Mutating a minibinder against adenylosuccinate lyase

The target is adenylosuccinate lyase, and the sequence used here may be one domain of it.

Target: MDEELRSLTERVRQESGGSAACEHLLATDSPDELAEVLTAPGQPLWARELAAVRLGLAGDRRAFESLVLLLNHRDAQRCVSAAYALARLGDPRTARAAAALATNELRVAYALHPVRLLVELRAPESVPALITTLQRRLRPHDPYRRVALACVEGLGALGDARARPVLNEALAHPALAEAAVRALARIPRQR

Starting binder, 65 residues: MNEYREIFRRFLDENKNLSAEEMLEKLEELYRKLIEEVKDDEEAQEYLETFFALMEIEIEDRGRR

The target site combines hydrophobic helix residues (Phe64, Val68, Leu69, Ala97, Ala100, Leu101) with polar ones such as Glu65, Asn72, Arg93 and Arg96. Adjoining loops supply His73, Arg74, Asn104, Leu106, Arg107 and Tyr110. The binder meets this surface mainly through its third helix.

All structures and binding effects described here are computed, not observed. Each candidate mutates the current lead, initially the starting binder, and is compared with it.

1. The first candidate mutates tyrosine 31 to isoleucine and phenylalanine 51 to tryptophan. Tyr31 rests against target Leu106, and Phe51 against target Glu65. The pair is predicted to bind much more weakly, and no reliable complex emerges. Lost reach at 31 or crowding at 51 could be responsible, but the effects cannot be separated.

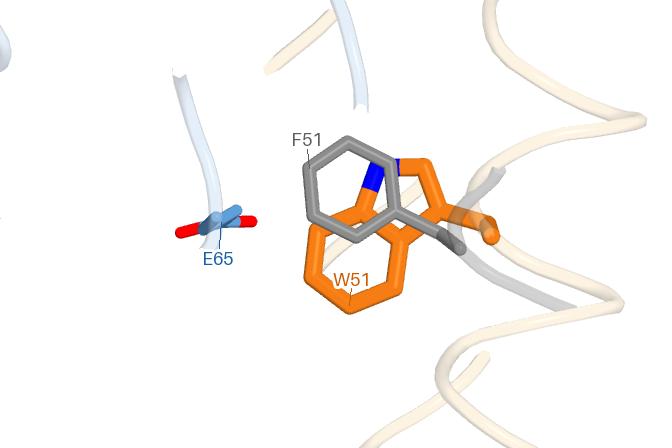
Phenylalanine 51 to tryptophan beside target Glu65, with the old side chain gray, the new one orange and target residues blue. In every panel, a dashed line is a polar contact in that particular model; the text counts only contacts that most of the models share.

2. Alanine 53 to tyrosine enlarges a residue that only grazes target Ala100. The candidate ranks far lower, with no dependable placement on the target. There is probably too little room for an aromatic ring.

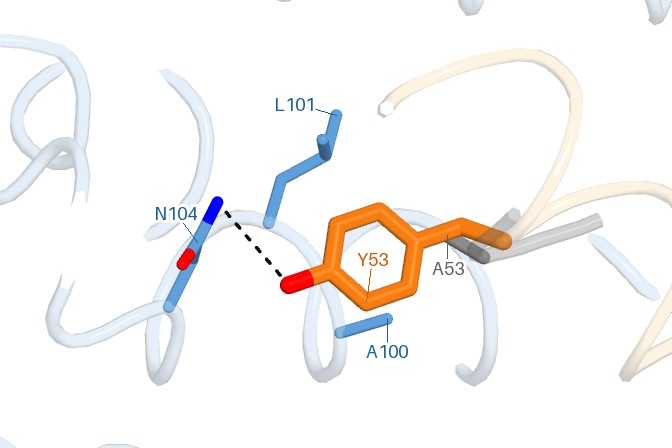
Alanine 53 to tyrosine near target Ala100, Leu101 and Asn104.

3. Leucine 54 to tyrosine alters a side chain nestled against target Phe64, Glu65 and Val68. This is predicted to be strongly deleterious, leaving the binding position uncertain. A long, rigid ring may not fit where the branched leucine does.

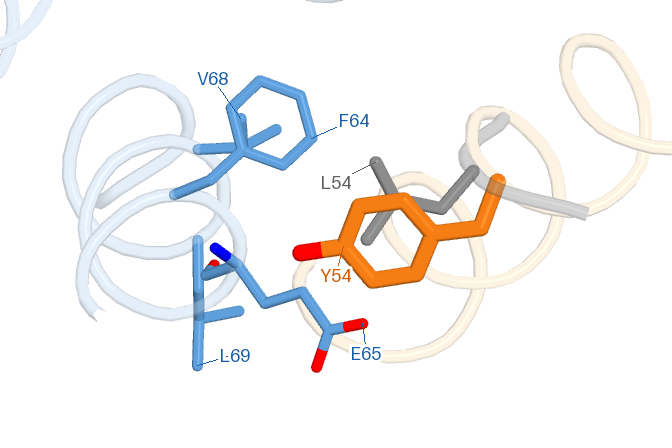
Leucine 54 to tyrosine with target Phe64, Glu65, Val68 and Leu69.

4. Leucine 54 to lysine changes the same contact, together with glutamate 60 to glycine at a residue that brushes target Arg96. The candidate ranks far lower and yields no trustworthy complex. Lysine brings charge to a largely hydrophobic patch and glycine tends to destabilize helices, so either could contribute.

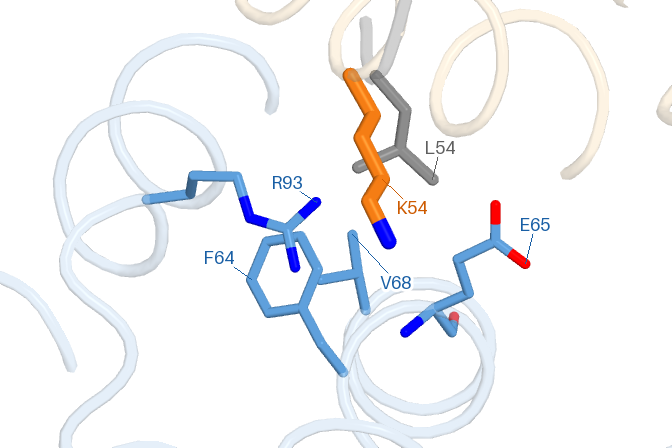
Leucine 54 to lysine, overlaid on the lead's pose, with target Phe64, Glu65, Val68 and Arg93.

5. Aspartate 61 to asparagine neutralizes a residue that forms a salt bridge with target Arg96. This candidate is predicted to bind more weakly. Asn61 still hydrogen-bonds to the arginine, which suggests that the negative charge itself matters.

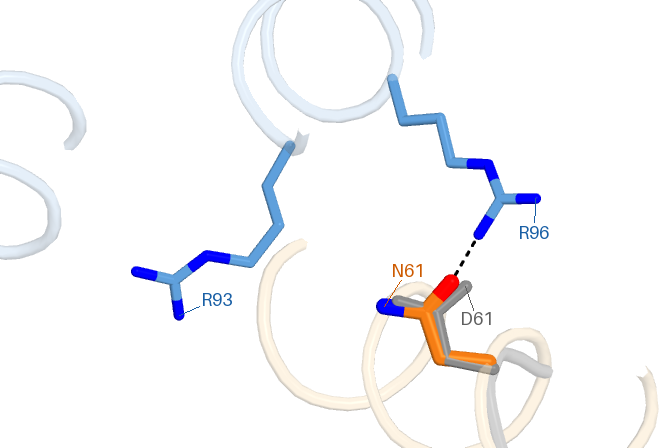
Aspartate 61 to asparagine near target Arg93 and Arg96.

6. Isoleucine 57 to glutamate places an acid where the binder lies against target Arg93, Arg96 and Ala97. The candidate ranks far lower, and its docking is unresolved. Despite the nearby positive charges, this position probably needs a nonpolar group against the alanine and the arginines' hydrocarbon stems.

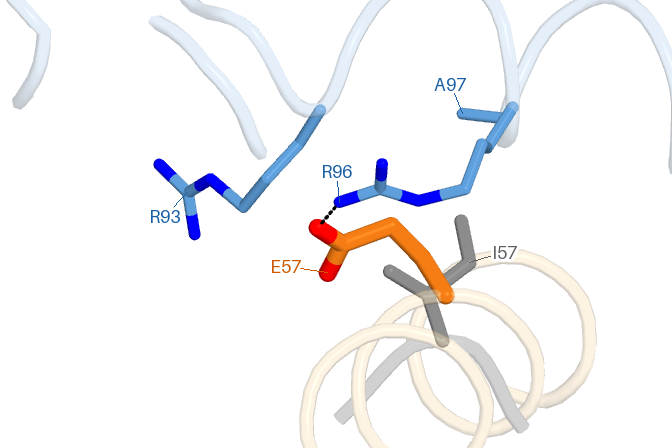
Isoleucine 57 to glutamate among target Arg93, Arg96 and Ala97.

7. Glutamate 46 to aspartate is combined with leucine 54 to methionine. Glu46 touches target His73, hydrogen-bonds through its backbone to Asn72, and makes both a salt bridge and a hydrogen bond with Arg74, while Leu54 covers the Phe64 patch. The combination is predicted to be strongly deleterious, with no credible bound arrangement. Both changes are conservative, but either the shorter acid or the more flexible methionine might spoil the fit.

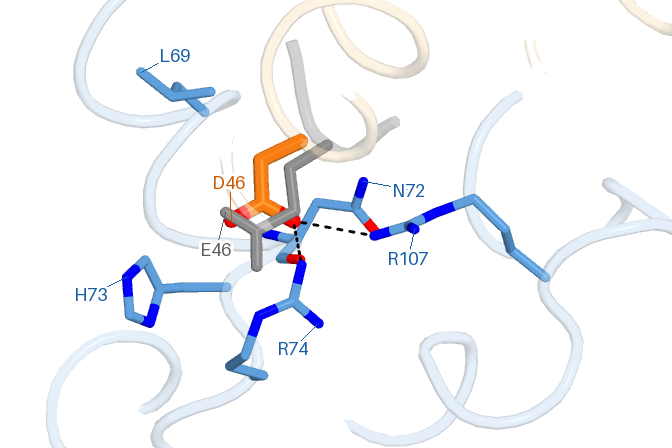
Glutamate 46 to aspartate with target Leu69, Asn72, His73, Arg74 and Arg107.

8. Glutamate 46 to phenylalanine replaces that same polar network with a ring. The candidate is predicted to bind much more weakly. Phe46 touches target Leu69, Asn72, His73 and Arg107, but its hydrogen bonds are gone, and both it and binder Glu42 lose contact with Arg74. Extra packing apparently cannot replace polar bonding here.

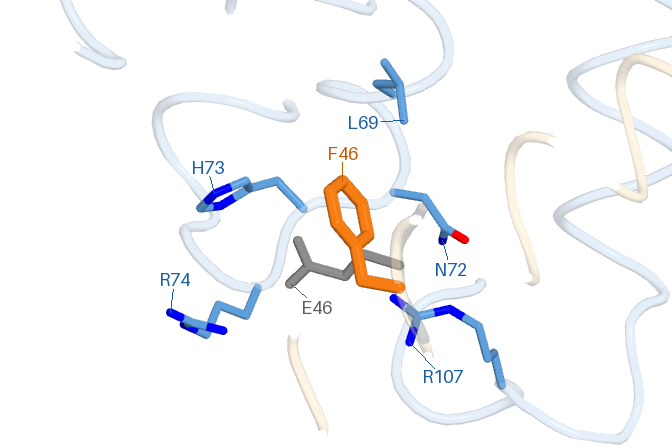
Glutamate 46 to phenylalanine with target Leu69, Asn72, His73, Arg74 and Arg107.

9. Isoleucine 57 to threonine returns to the contact with target Arg93, Arg96 and Ala97. It ranks far lower, without a convincing complex. Threonine keeps the branching but adds a hydroxyl, again suggesting that polarity is unwelcome.

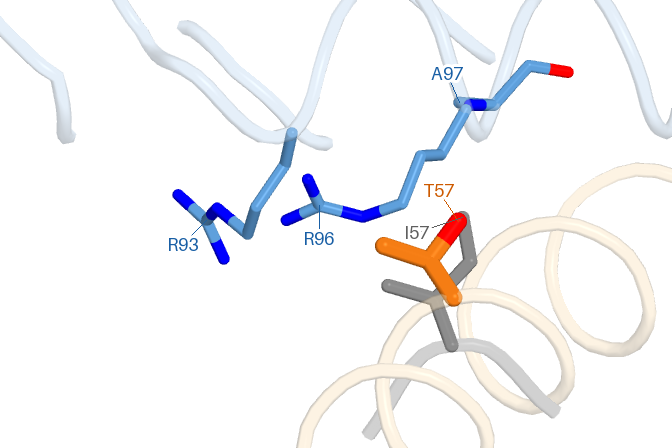
Isoleucine 57 to threonine among target Arg93, Arg96 and Ala97.

10. Glutamate 56 to glutamine removes a charge from a residue with no consistent target contact. The mutation is predicted to be beneficial, and this candidate becomes the current lead. Gln56 lightly touches target Ala100. Elsewhere, binder Tyr31 gains a hydrogen bond to target Asn104 and binder Arg32 meets Leu106, while Leu54 loses target Val68. A neutral amide may let the binder settle differently, though the direct contact explains little.

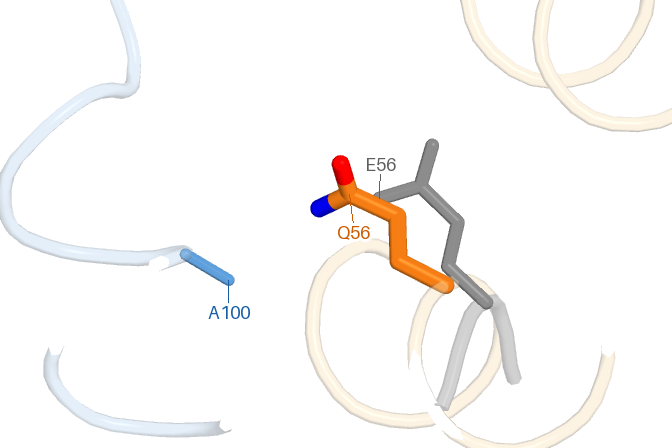
Glutamate 56 to glutamine beside target Ala100.

11. Glutamate 60 to leucine replaces a residue that, in the current lead, forms a salt bridge with target Arg96. The candidate ranks lower. Leu60 finds no steady partner, and binder Ile57 loses a backbone hydrogen bond to Arg96. The likely cost is giving up polar contacts with no packing in return.

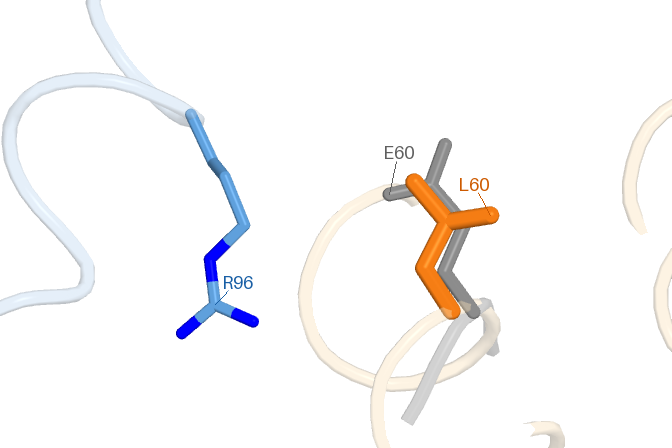
Glutamate 60 to leucine near target Arg96.

12. Isoleucine 57 to valine trims one carbon from the side chain against target Arg93, Arg96 and Ala97. It is predicted to be neutral, so the lead is unchanged. Val57 keeps all three packing partners without the backbone hydrogen bond, and binder Leu54 regains target Val68. Valine is close to threonine in shape, so their contrast points to hydrophobicity as the requirement.

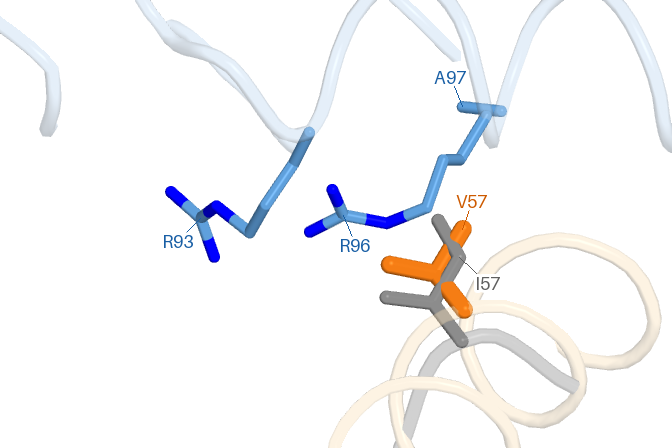
Isoleucine 57 to valine among target Arg93, Arg96 and Ala97.

13. Glutamate 46 to glutamine neutralizes the residue that touches target Asn72 and His73 and pairs with Arg74. This candidate is predicted to bind more tightly and becomes the current lead. Gln46 leaves Arg74, keeps the other two contacts and hydrogen-bonds to the backbone of target Leu69. Binder Glu42 gains a salt bridge with target Arg107, while Ala53 loses Leu101. The amide can donate a hydrogen bond, as a carboxylate cannot, which may explain the gain.

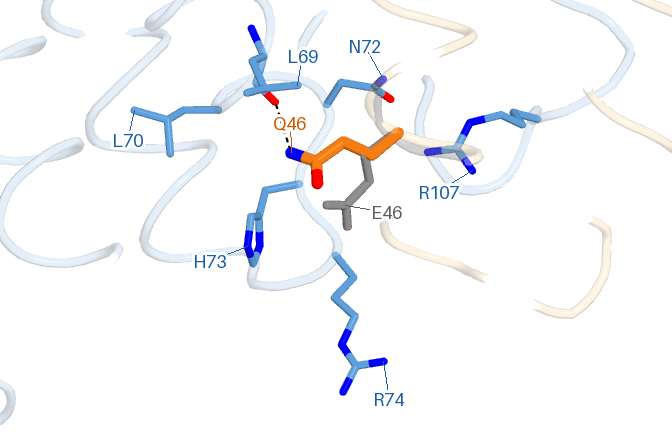
Glutamate 46 to glutamine with target Leu69, Asn72, His73, Arg74 and Arg107.

14. Glutamate 42 to glutamine accompanies glutamine 46 to isoleucine. Glu42 engages target Arg74, Arg107 and Tyr110, and Gln46 engages Leu69, Asn72 and His73. The pair ranks far lower. Gln42 retains only Arg74, now with a hydrogen bond, and Ile46 loses Leu69. The missing salt bridge to Arg107 and hydrogen bonds to Tyr110 and Leu69 are plausible causes, with neither mutation singled out.

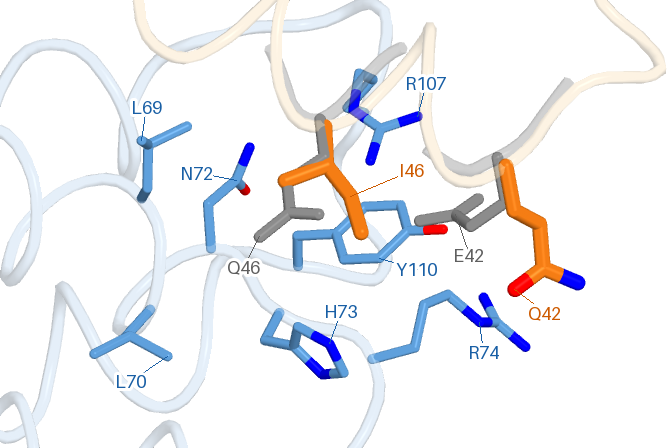
Glutamate 42 to glutamine and glutamine 46 to isoleucine with target Leu69, Asn72, Arg74, Arg107 and Tyr110.

15. Glutamate 49 to serine is joined by isoleucine 57 to valine. Glu49 touches target Leu101, hydrogen-bonds to Asn72 and Asn104, and forms a salt bridge with Arg107, while Ile57 lies against Arg93, Arg96 and Ala97. The pair is predicted to be beneficial, and both mutations enter the current lead. Ser49 hydrogen-bonds to Asn72 and Arg107, and Val57 keeps its packing. Binder Ala53 regains target Leu101 and Leu54 regains Val68, although binder Gln45 loses a hydrogen bond to Arg107 and Glu60 its salt bridge. Valine alone is neutral in an earlier lead, so serine is the likelier contributor, perhaps by letting the helix sit closer.

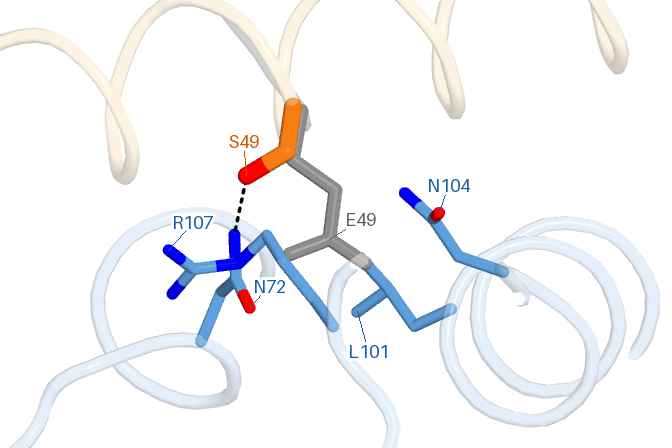
Glutamate 49 to serine with target Asn72, Leu101, Asn104 and Arg107.

16. Aspartate 61 to glutamate lengthens the acid paired with target Arg96. The candidate ranks about the same, and the lead keeps aspartate. Glu61 preserves the salt bridge, suggesting that charge matters more than length here.

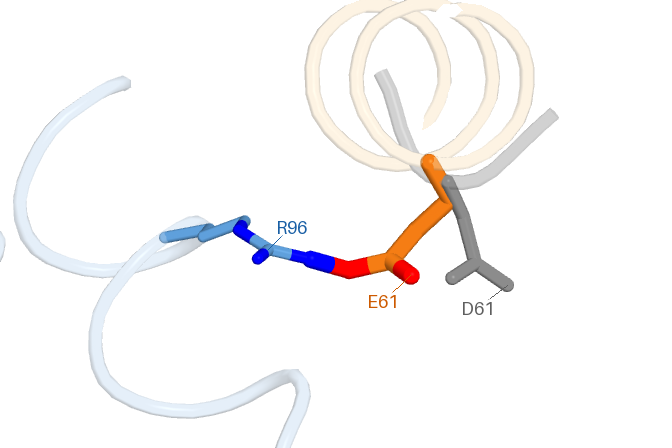
Aspartate 61 to glutamate beside target Arg96.

The best design is candidate 15, which carries Gln46, Ser49, Gln56 and Val57. It ranks far higher than the starting binder, and its interface is predicted with confidence.

Final binder: MNEYREIFRRFLDENKNLSAEEMLEKLEELYRKLIEEVKDDEEAQQYLSTFFALMQVEIEDRGRR

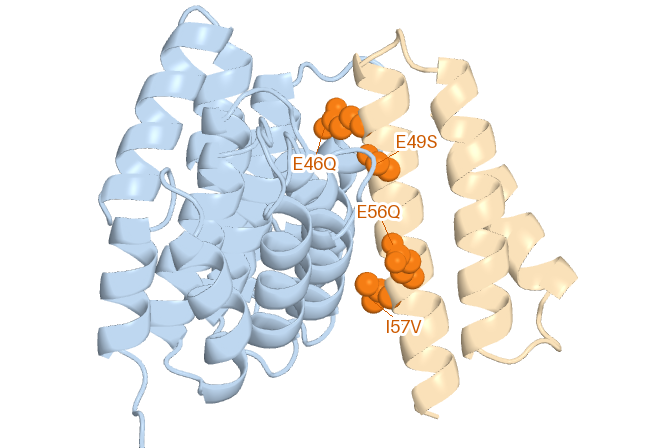
The final complex, with the target pale blue, the binder pale orange and the side chains that differ from the start as orange spheres.

The predictions favor a helix with a compact hydrophobic middle: leucine at binder position 54 against target Phe64 and Val68, valine or isoleucine at 57 against Ala97 and the arginine stems, and little bulk at 53. Binder Tyr31, Tyr47, Thr50 and Phe51 add further contacts, though none is tested alone.

Around target Leu69, Asn72 and Arg107, they favor neutral hydrogen-bonding side chains, namely glutamine at binder position 46 and probably serine at 49. Glutamine is also preferred to glutamate at 56. Acids suit the two ends of the interface, with aspartate or glutamate at 61 facing target Arg96 and, less certainly, glutamate at 42 facing Arg107 and Tyr110. The predictions argue against aromatic rings at 46, 53 and 54, polar groups at 57, leucine at 60 and loss of the charge at 61.